The target is bacterial thioredoxin 1.

Target sequence: MAFEPDQTPPTRDELDKTTGTVVVQFGTGWCGYCNRFAPIFERLVKQYPDVQPIWVEDGPGRVLGRTFKVKLWPTLVFLKDGKVVTQLVRPTEAEAAAAFAEITS

Starting nanobody, numbered sequentially along its chain: QVQLQESGGGLVQAGGSLRLSCAASGRTDSIVAMGWFRQAPGKEREFVAAIPLSGGITYDADSVKGRFAISRDNAKNTVYLQMNSLKPEDTAVYYCAAYEEGVSLDDPDDILYWGQGTQVTVSS

Computed backbone of the complex, before any changes:
Amino acid sequence: MAFEPDQTPPTRDELDKTTGTVVVQFGTGWCGYCNRFAPIFERLVKQYPDVQPIWVEDGPGRVLGRTFKVKLWPTLVFLKDGKVVTQLVRPTEAEAAAAFAEITS
Amino acid sequence: QVQLQESGGGLVQAGGSLRLSCAASGRTDSIVAMGWFRQAPGKEREFVAAIPLSGGITYDADSVKGRFAISRDNAKNTVYLQMNSLKPEDTAVYYCAAYEEGVSLDDPDDILYWGQGTQVTVSS
């Protein structure tokens, strides 16, 4: 439930082959925007148990974010059956909630 | 406005060491991380290392991992790059960089503040 610098993230190919609904959050524990967003994301994850959350530490040498062109933290990528449905950069609670609702409808 | 001043470059034999310094001045209260890029002749500017000013983990490019270490001085707005086990392919101009927000850190197009660069030449 947090960014873990030592955790190996999935590859882009692995994400493209997933089934079901997934949300990937890119960021890092020292990012102020990420820290302010964390309680919002935790509430939404609990509210939508069918969406699999993945926290991915981003930064130099970390390639997954490049494949989604991540530049700002936090960035959320919503996938359904391996296809990107929406990508949100520094979303508000309302924007994030709408995306969780959309991908589960 | 932020100014970055590098120092510590020079000529060194392969296997040797150098320590680069970068001092930040001006309106530094908005800076959240500092780092180093390098550019060899005819090549693109590439990421070397970065450190968040809040502390915590550091970031290294794979090409320098285990050989270079970035650090900072809490009492000064200064970061250091300790370069050990230098190789001829480390020859480049090294640029200090400063970051204002949580960005991915390794895209030179996202950098707002650059130093003027310091030459590092590693002879075989």

Every structure and binding outcome here is computed, and none is measured.

Problem: Give me a call on a binder with glutamate in place of Ala33, phenylalanine in place of Pro52 and valine in place of Asp106: keep, cut, or indifferent?

Solution: Cut; predicted binding worsens. The mutations sit in CDR1, CDR2 and CDR3 respectively, but neither this design nor the starting baseline has a reliable pose to explain the loss.

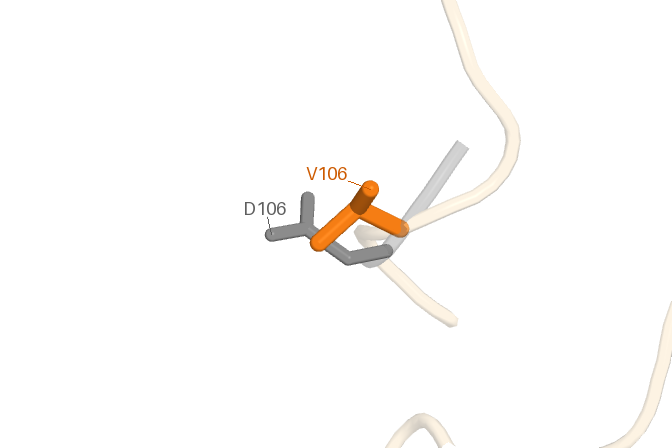
Valine in place of Asp106, with the old binder overlaid on the new pose; old side chains are gray, new ones orange and target residues blue, though none is near enough to appear here. Only one of the repeated predictions is pictured each time, with dashes for its possible hydrogen bonds; a bond that most other predictions lack is treated as absent in the text.

Problem: Is the design with isoleucine in place of Glu101, in CDR3, predicted to bind more strongly?

Solution: No, it appears to bind more weakly. Its placement is too uncertain to say why.

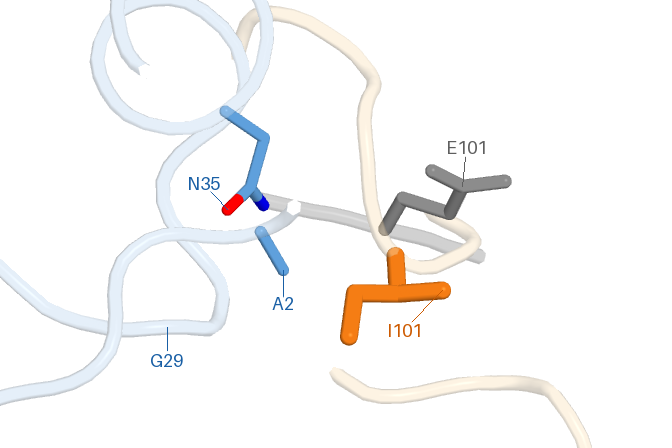
Isoleucine in place of Glu101, with the old binder overlaid on the new pose, near target Ala2, Gly29 and Asn35.

Problem: With histidine in place of Ile57, in CDR2, does the binder attach better than before?

Solution: No, it is modelled to attach about as before. There are still no trustworthy contacts to read, and Ile57 stays.

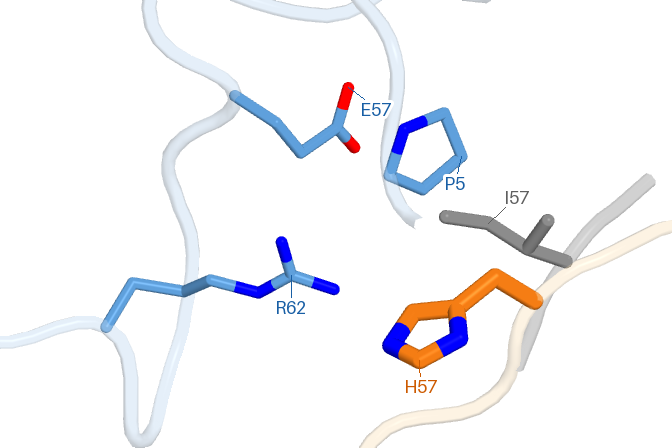
Histidine in place of Ile57, near target Pro5, Glu57 and Arg62.

Problem: Tell me, does aspartate in place of Ser104, in CDR3, leave binding better or worse than the baseline?

Solution: Worse, by prediction. The pose remains unresolved, and so does the cause.

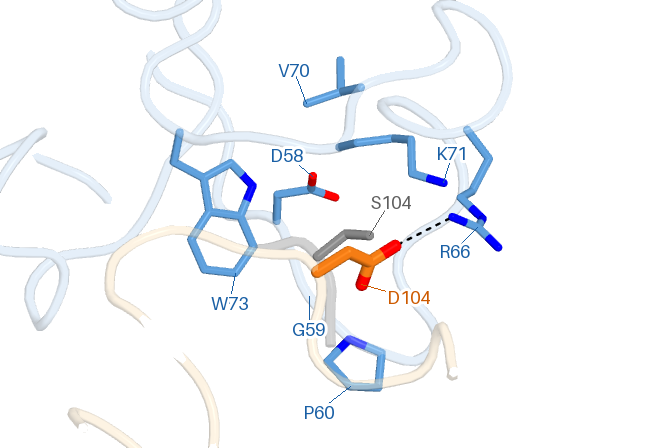
Aspartate in place of Ser104, near target Arg66, Val70, Lys71 and Trp73.

Problem: What is your call on threonine in place of Ser104: keep, cut, or indifferent?

Solution: Keep; predicted binding improves, making this the baseline. A credible pose now emerges, with Thr104 resting against target Arg66, Val70, Lys71 and Trp73 and hydrogen bonding to Lys71, backbone to backbone. Threonine retains serine's hydroxyl and adds a methyl group, which may improve packing and favor an extended backbone.

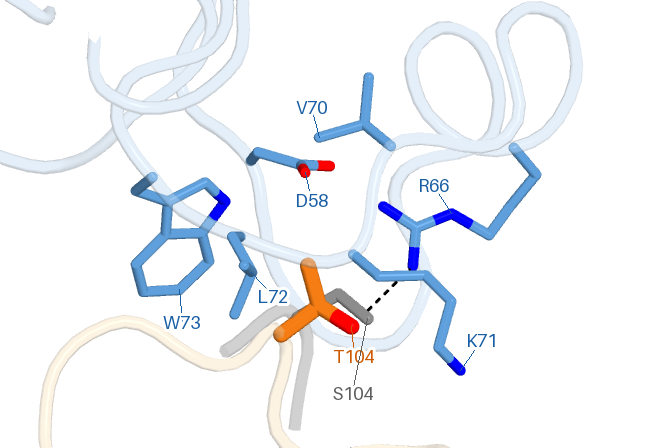
Threonine in place of Ser104, near target Arg66, Val70, Lys71 and Trp73.

Problem: Is stronger binding predicted with threonine in place of Pro52, isoleucine in place of Gly102 and phenylalanine in place of Leu105?

Solution: No, it appears far weaker. In the baseline, Pro52 touches target Trp30, while in CDR3 Leu105 touches target Trp30 and Pro60, and the Gly102 backbone hydrogen bonds to target Trp73 and Arg90. The new design has no dependable pose, and no single mutation can be blamed.

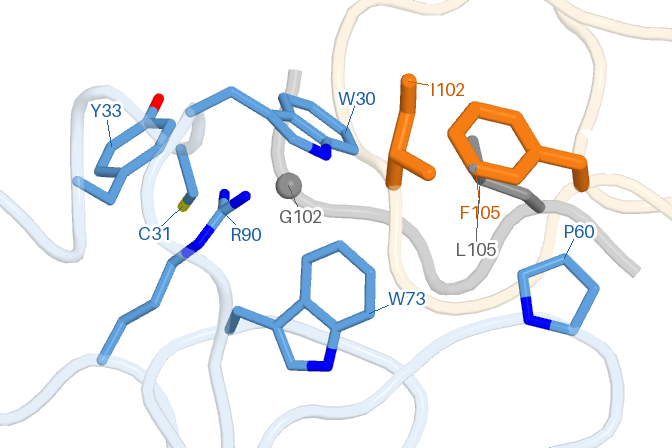
Isoleucine in place of Gly102 and phenylalanine in place of Leu105, near target Trp30, Pro60, Trp73 and Arg90.

Problem: Could you say whether the binder attaches better with only valine in place of Gly102?

Solution: It is expected to attach less well. Valine meets target Trp30, Cys31 and Trp73 but loses the backbone bond to Trp73. The binder's neighboring Glu101 loses its hold on target Gly32 and Tyr33, and trades its backbone bond to Arg90 for a salt bridge. A side chain at 102 probably crowds its neighbor out of position.

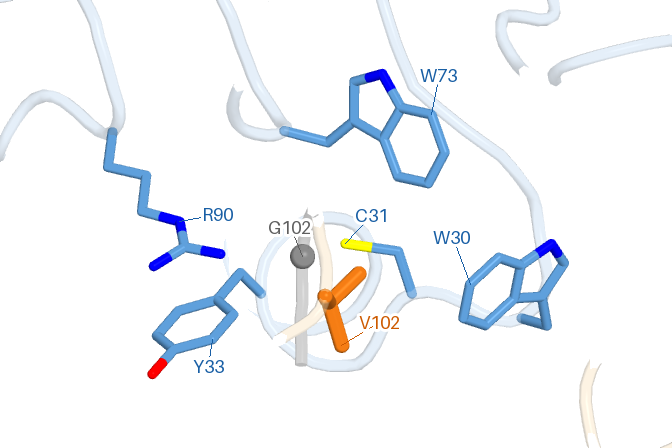
Valine in place of Gly102, near target Trp30, Cys31 and Trp73.

Problem: Does valine in place of Gly55, in CDR2, leave binding better or worse than the baseline?

Solution: Better, as computed, so the mutation carries forward. Gly55 has no lasting target contact, whereas valine reaches target Trp30. Covering part of that aromatic ring with a nonpolar side chain plausibly explains the gain.

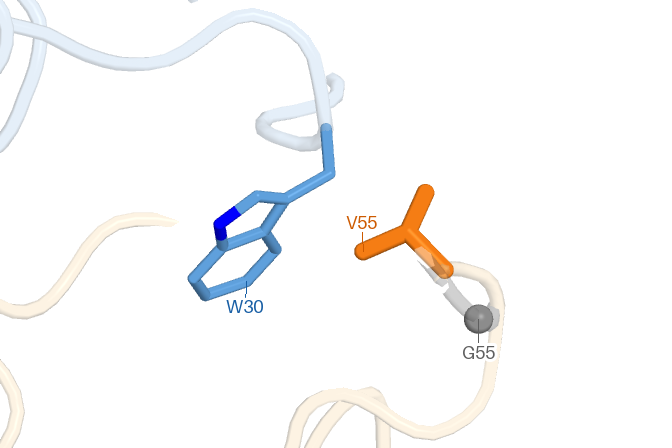
Valine in place of Gly55, beside target Trp30.

Problem: Give me a call on aspartate in place of Glu101: keep, cut, or indifferent?

Solution: Keep; modelled binding improves, and Asp101 joins the baseline. Both acids lie against target Gly32 and Tyr33, hydrogen bond to their backbones, form a salt bridge with Arg36 and bond through their own backbone to Arg90. These unchanged contacts do not explain the gain, though a shorter side chain may cost less to hold still.

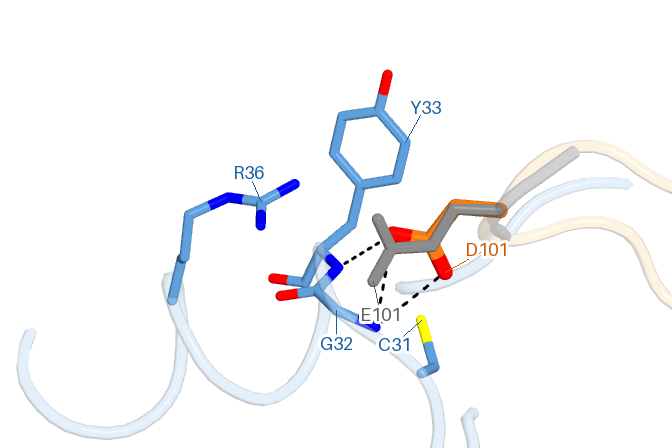
Aspartate in place of Glu101, near target Gly32, Tyr33 and Arg36.

Problem: Is the design with glutamine in place of Gly102 predicted to bind more strongly?

Solution: No, it appears to bind more weakly. Glutamine preserves both of glycine's backbone bonds and touches target Trp30, Cys31 and Tyr33. Binder Asp101 and Asp110 even gain salt bridges, to target Arg90 and Lys71 respectively. Yet Asp101 loses its bonds to the target backbone at Gly32 and Tyr33, again suggesting displacement.

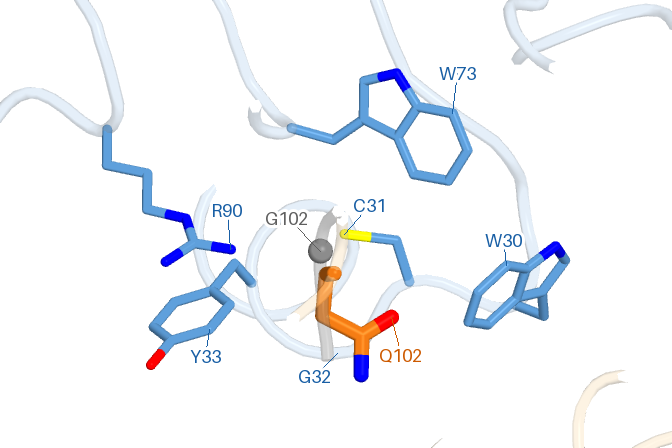
Glutamine in place of Gly102, near target Trp30, Cys31 and Tyr33.

Problem: Does the binder attach better with arginine in place of Ser30 and valine in place of Ala33, both in CDR1, plus asparagine in place of Asp110 in CDR3?

Solution: Yes, it is predicted to attach better, and all three enter the baseline. Binder Val33 and Ile57 now touch target Trp30, and Asn110 hydrogen bonds to the backbone of target Lys71, a residue that aspartate only leans on. Binder Arg30, like serine, finds no steady partner, while Asp101 gives up its packing against target Gly32 and its salt bridge to Arg36. The credit cannot be divided among the mutations.

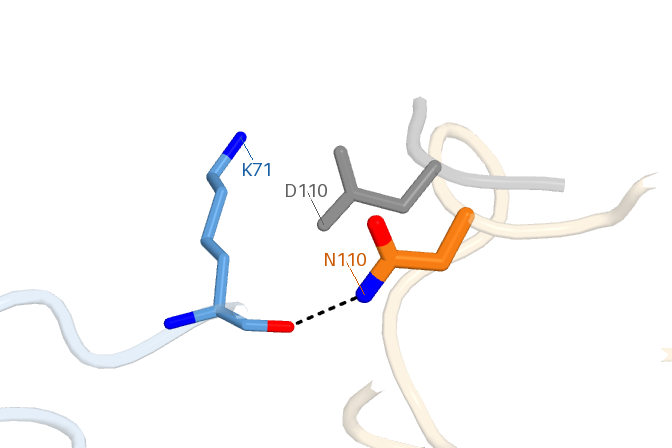
Asparagine in place of Asp110, beside target Lys71.

Problem: Tell me, does tryptophan in place of Tyr59, in CDR2, leave binding better or worse?

Solution: Worse, in the prediction. Tyrosine hydrogen bonds to target Trp30 and rests on Pro60; tryptophan touches both without the bond. Its larger ring may fit this spot poorly.

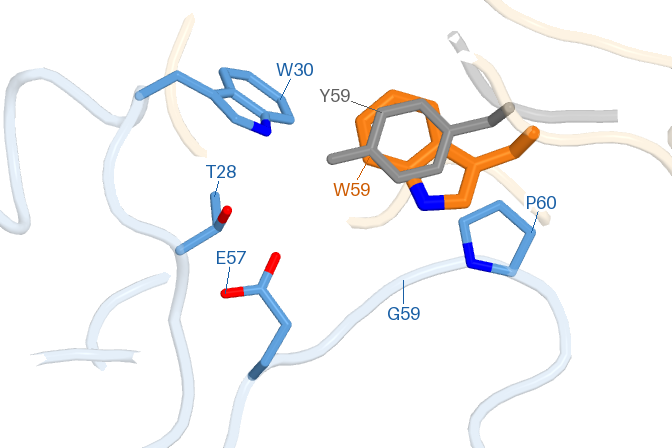
Tryptophan in place of Tyr59, near target Trp30 and Pro60.

Problem: Keep, cut, or indifferent for tyrosine in place of Asp101?

Solution: Cut; predicted binding worsens sharply. Aspartate hydrogen bonds to the backbone of target Gly32 and sits against Tyr33, whereas tyrosine leaves no reliable pose. A bulky ring probably cannot stand in for a small carboxylate here.

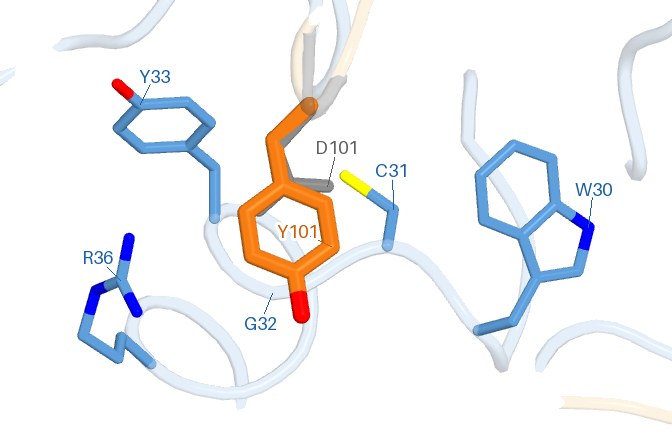
Tyrosine in place of Asp101, near target Gly32, Tyr33 and Arg36.

Problem: Is the design with leucine in place of Tyr59 predicted to bind more strongly?

Solution: No, it appears comparable, so Tyr59 stays. Leucine retains contact with target Pro60 but drops the hydrogen bond to Trp30. That bond therefore seems dispensable, leaving size or shape as the likelier trouble with tryptophan.

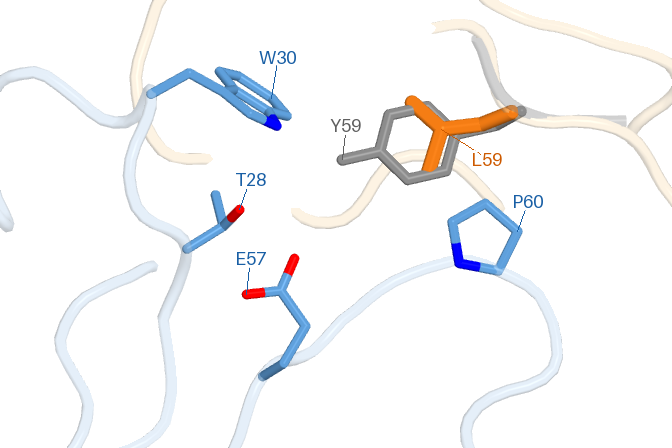
Leucine in place of Tyr59, near target Trp30 and Pro60.

Problem: On the present baseline, could you say whether valine in place of Gly102 makes the binder attach better?

Solution: It is modelled to attach far less well. Valine again touches target Trp30, Cys31 and Trp73 while losing the Trp73 backbone bond. Binder Asp101 loses its contacts with target Gly32 and Tyr33 and its backbone bond to Arg90. Its new salt bridge to Arg90, and contact between binder Thr104 and target Arg66, apparently cannot compensate.

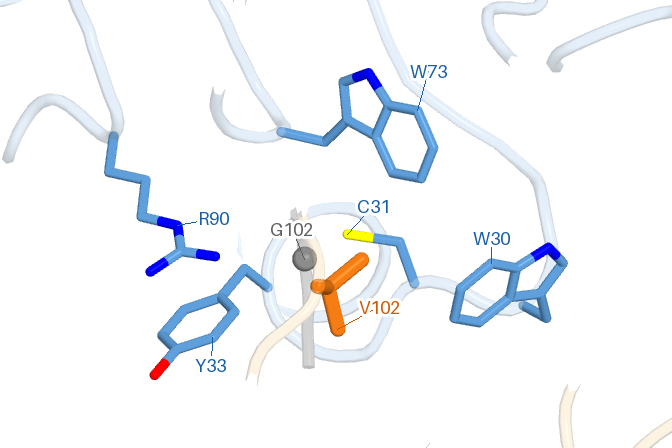
Valine in place of Gly102, near target Trp30, Cys31, Trp73 and Arg90.

Problem: Is binding better or worse with leucine in place of Ile57, proline in place of Tyr59 and, in CDR3, phenylalanine in place of Val103?

Solution: Far worse, as computed. Binder positions 55, 57 and 59 all lose target Trp30, with Leu57 meeting target Pro5 and Glu57 instead. Pro59 and Phe103 maintain contact with target Pro60 and Leu72 respectively, but binder Thr104 loses a hydrogen bond to the target's Lys71 backbone. Uncovering Trp30 is a plausible cause, though no mutation is isolated.

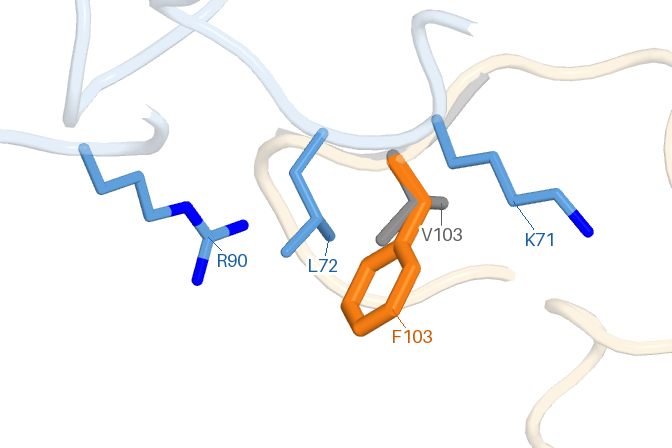
Phenylalanine in place of Val103, near target Lys71, Leu72 and Arg90.

Problem: Give me a call on glutamate in place of Gly102: keep, cut, or indifferent?

Solution: Cut; expected binding worsens greatly. Like glutamine, glutamate keeps both backbone bonds and touches target Trp30, Cys31 and Tyr33. Binder Asp101 again parts from target Gly32 and Tyr33, and exchanges its backbone bond to Arg90 for a salt bridge. The pattern across nonpolar, polar and charged replacements points to a lack of room.

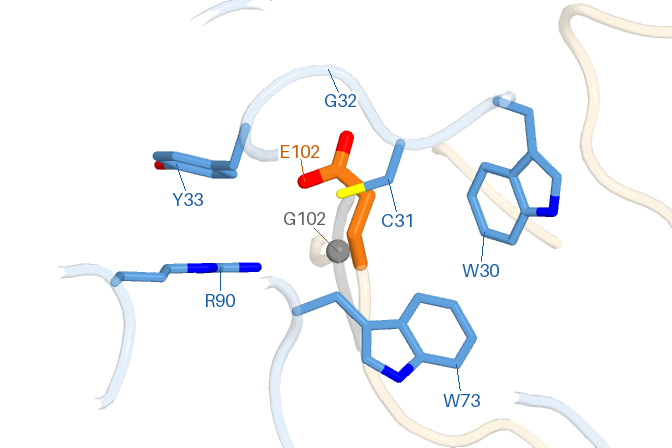
Glutamate in place of Gly102, near target Trp30, Cys31 and Tyr33.

Problem: Is stronger binding predicted with methionine in place of Asp101?

Solution: No, it appears weaker. Methionine lies along target Trp30 through Tyr33 and keeps the backbone bond to Arg90, but the hydrogen bond to Gly32 disappears, and binder Leu105 leaves target Trp30. Extra packing seems a poor substitute for a good hydrogen bond acceptor.

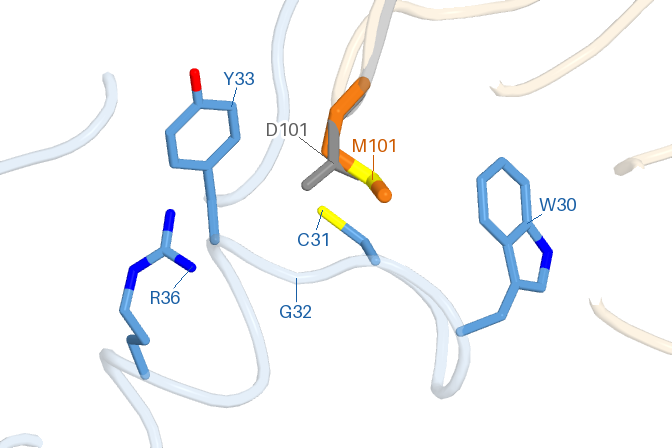
Methionine in place of Asp101, near target Trp30, Cys31, Gly32 and Tyr33.

Problem: With phenylalanine in place of Val55, does the binder attach better than before?

Solution: No, it is predicted to attach about as before, so Val55 stays. Either side chain touches target Trp30, but with phenylalanine, binder Ile57 no longer does. The larger ring may simply take over its neighbor's share.

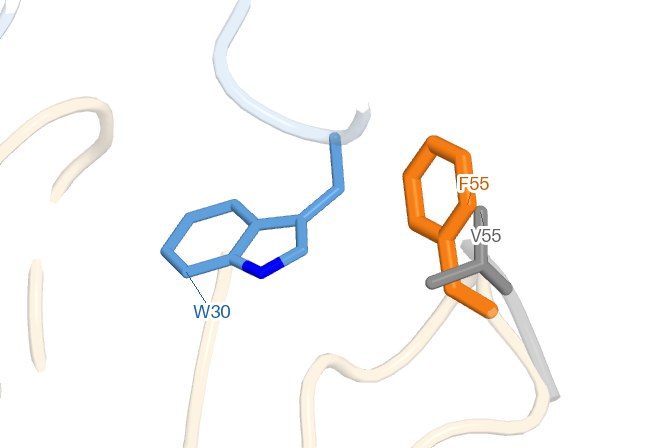
Phenylalanine in place of Val55, beside target Trp30.

The best design carries Arg30, Val33, Val55, Asp101, Thr104 and Asn110, and is predicted to bind far better than the start, with a well-defined interface.

Its sequence: QVQLQESGGGLVQAGGSLRLSCAASGRTDRIVVMGWFRQAPGKEREFVAAIPLSVGITYDADSVKGRFAISRDNAKNTVYLQMNSLKPEDTAVYYCAAYEDGVTLDDPDNILYWGQGTQVTVSS

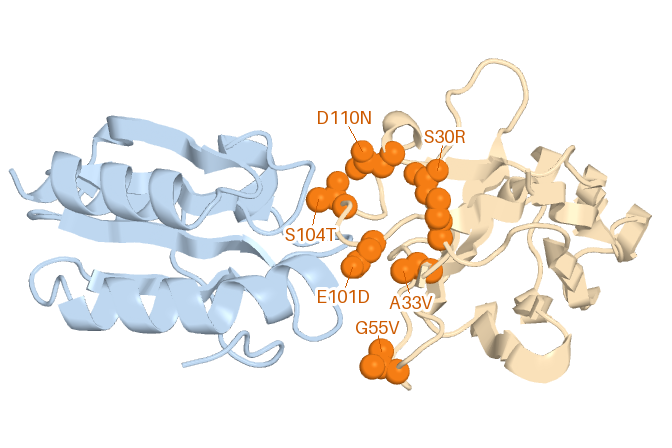
The final complex, with the target pale blue, the binder pale orange and side chains that differ from the start as orange spheres.

What, then, does this target want? The predictions favor a nonpolar collar around its Trp30, supplied by binder Val33, Pro52, Val55, Ile57 and Leu105. Target Pro60 is covered by binder Tyr59, Leu105, Asp106 and framework Phe47. Leucine appears tolerable at 59, as does phenylalanine at 55.

Along CDR3, they favor a small acid at 101 to bond with the target's Gly32 backbone, glycine at 102 against target Trp73 and Arg90, and threonine at 104 to pair with the target's Lys71 backbone. Binder Val103 rests on target Leu72, Asp106 and Asp107 form salt bridges with target Arg66 and Lys71 respectively, and Asn110 adds a hydrogen bond to that lysine's backbone.

They argue against a side chain at 102, large or nonpolar residues at 101, aspartate at 104, tryptophan at 59 and combinations that uncover target Trp30.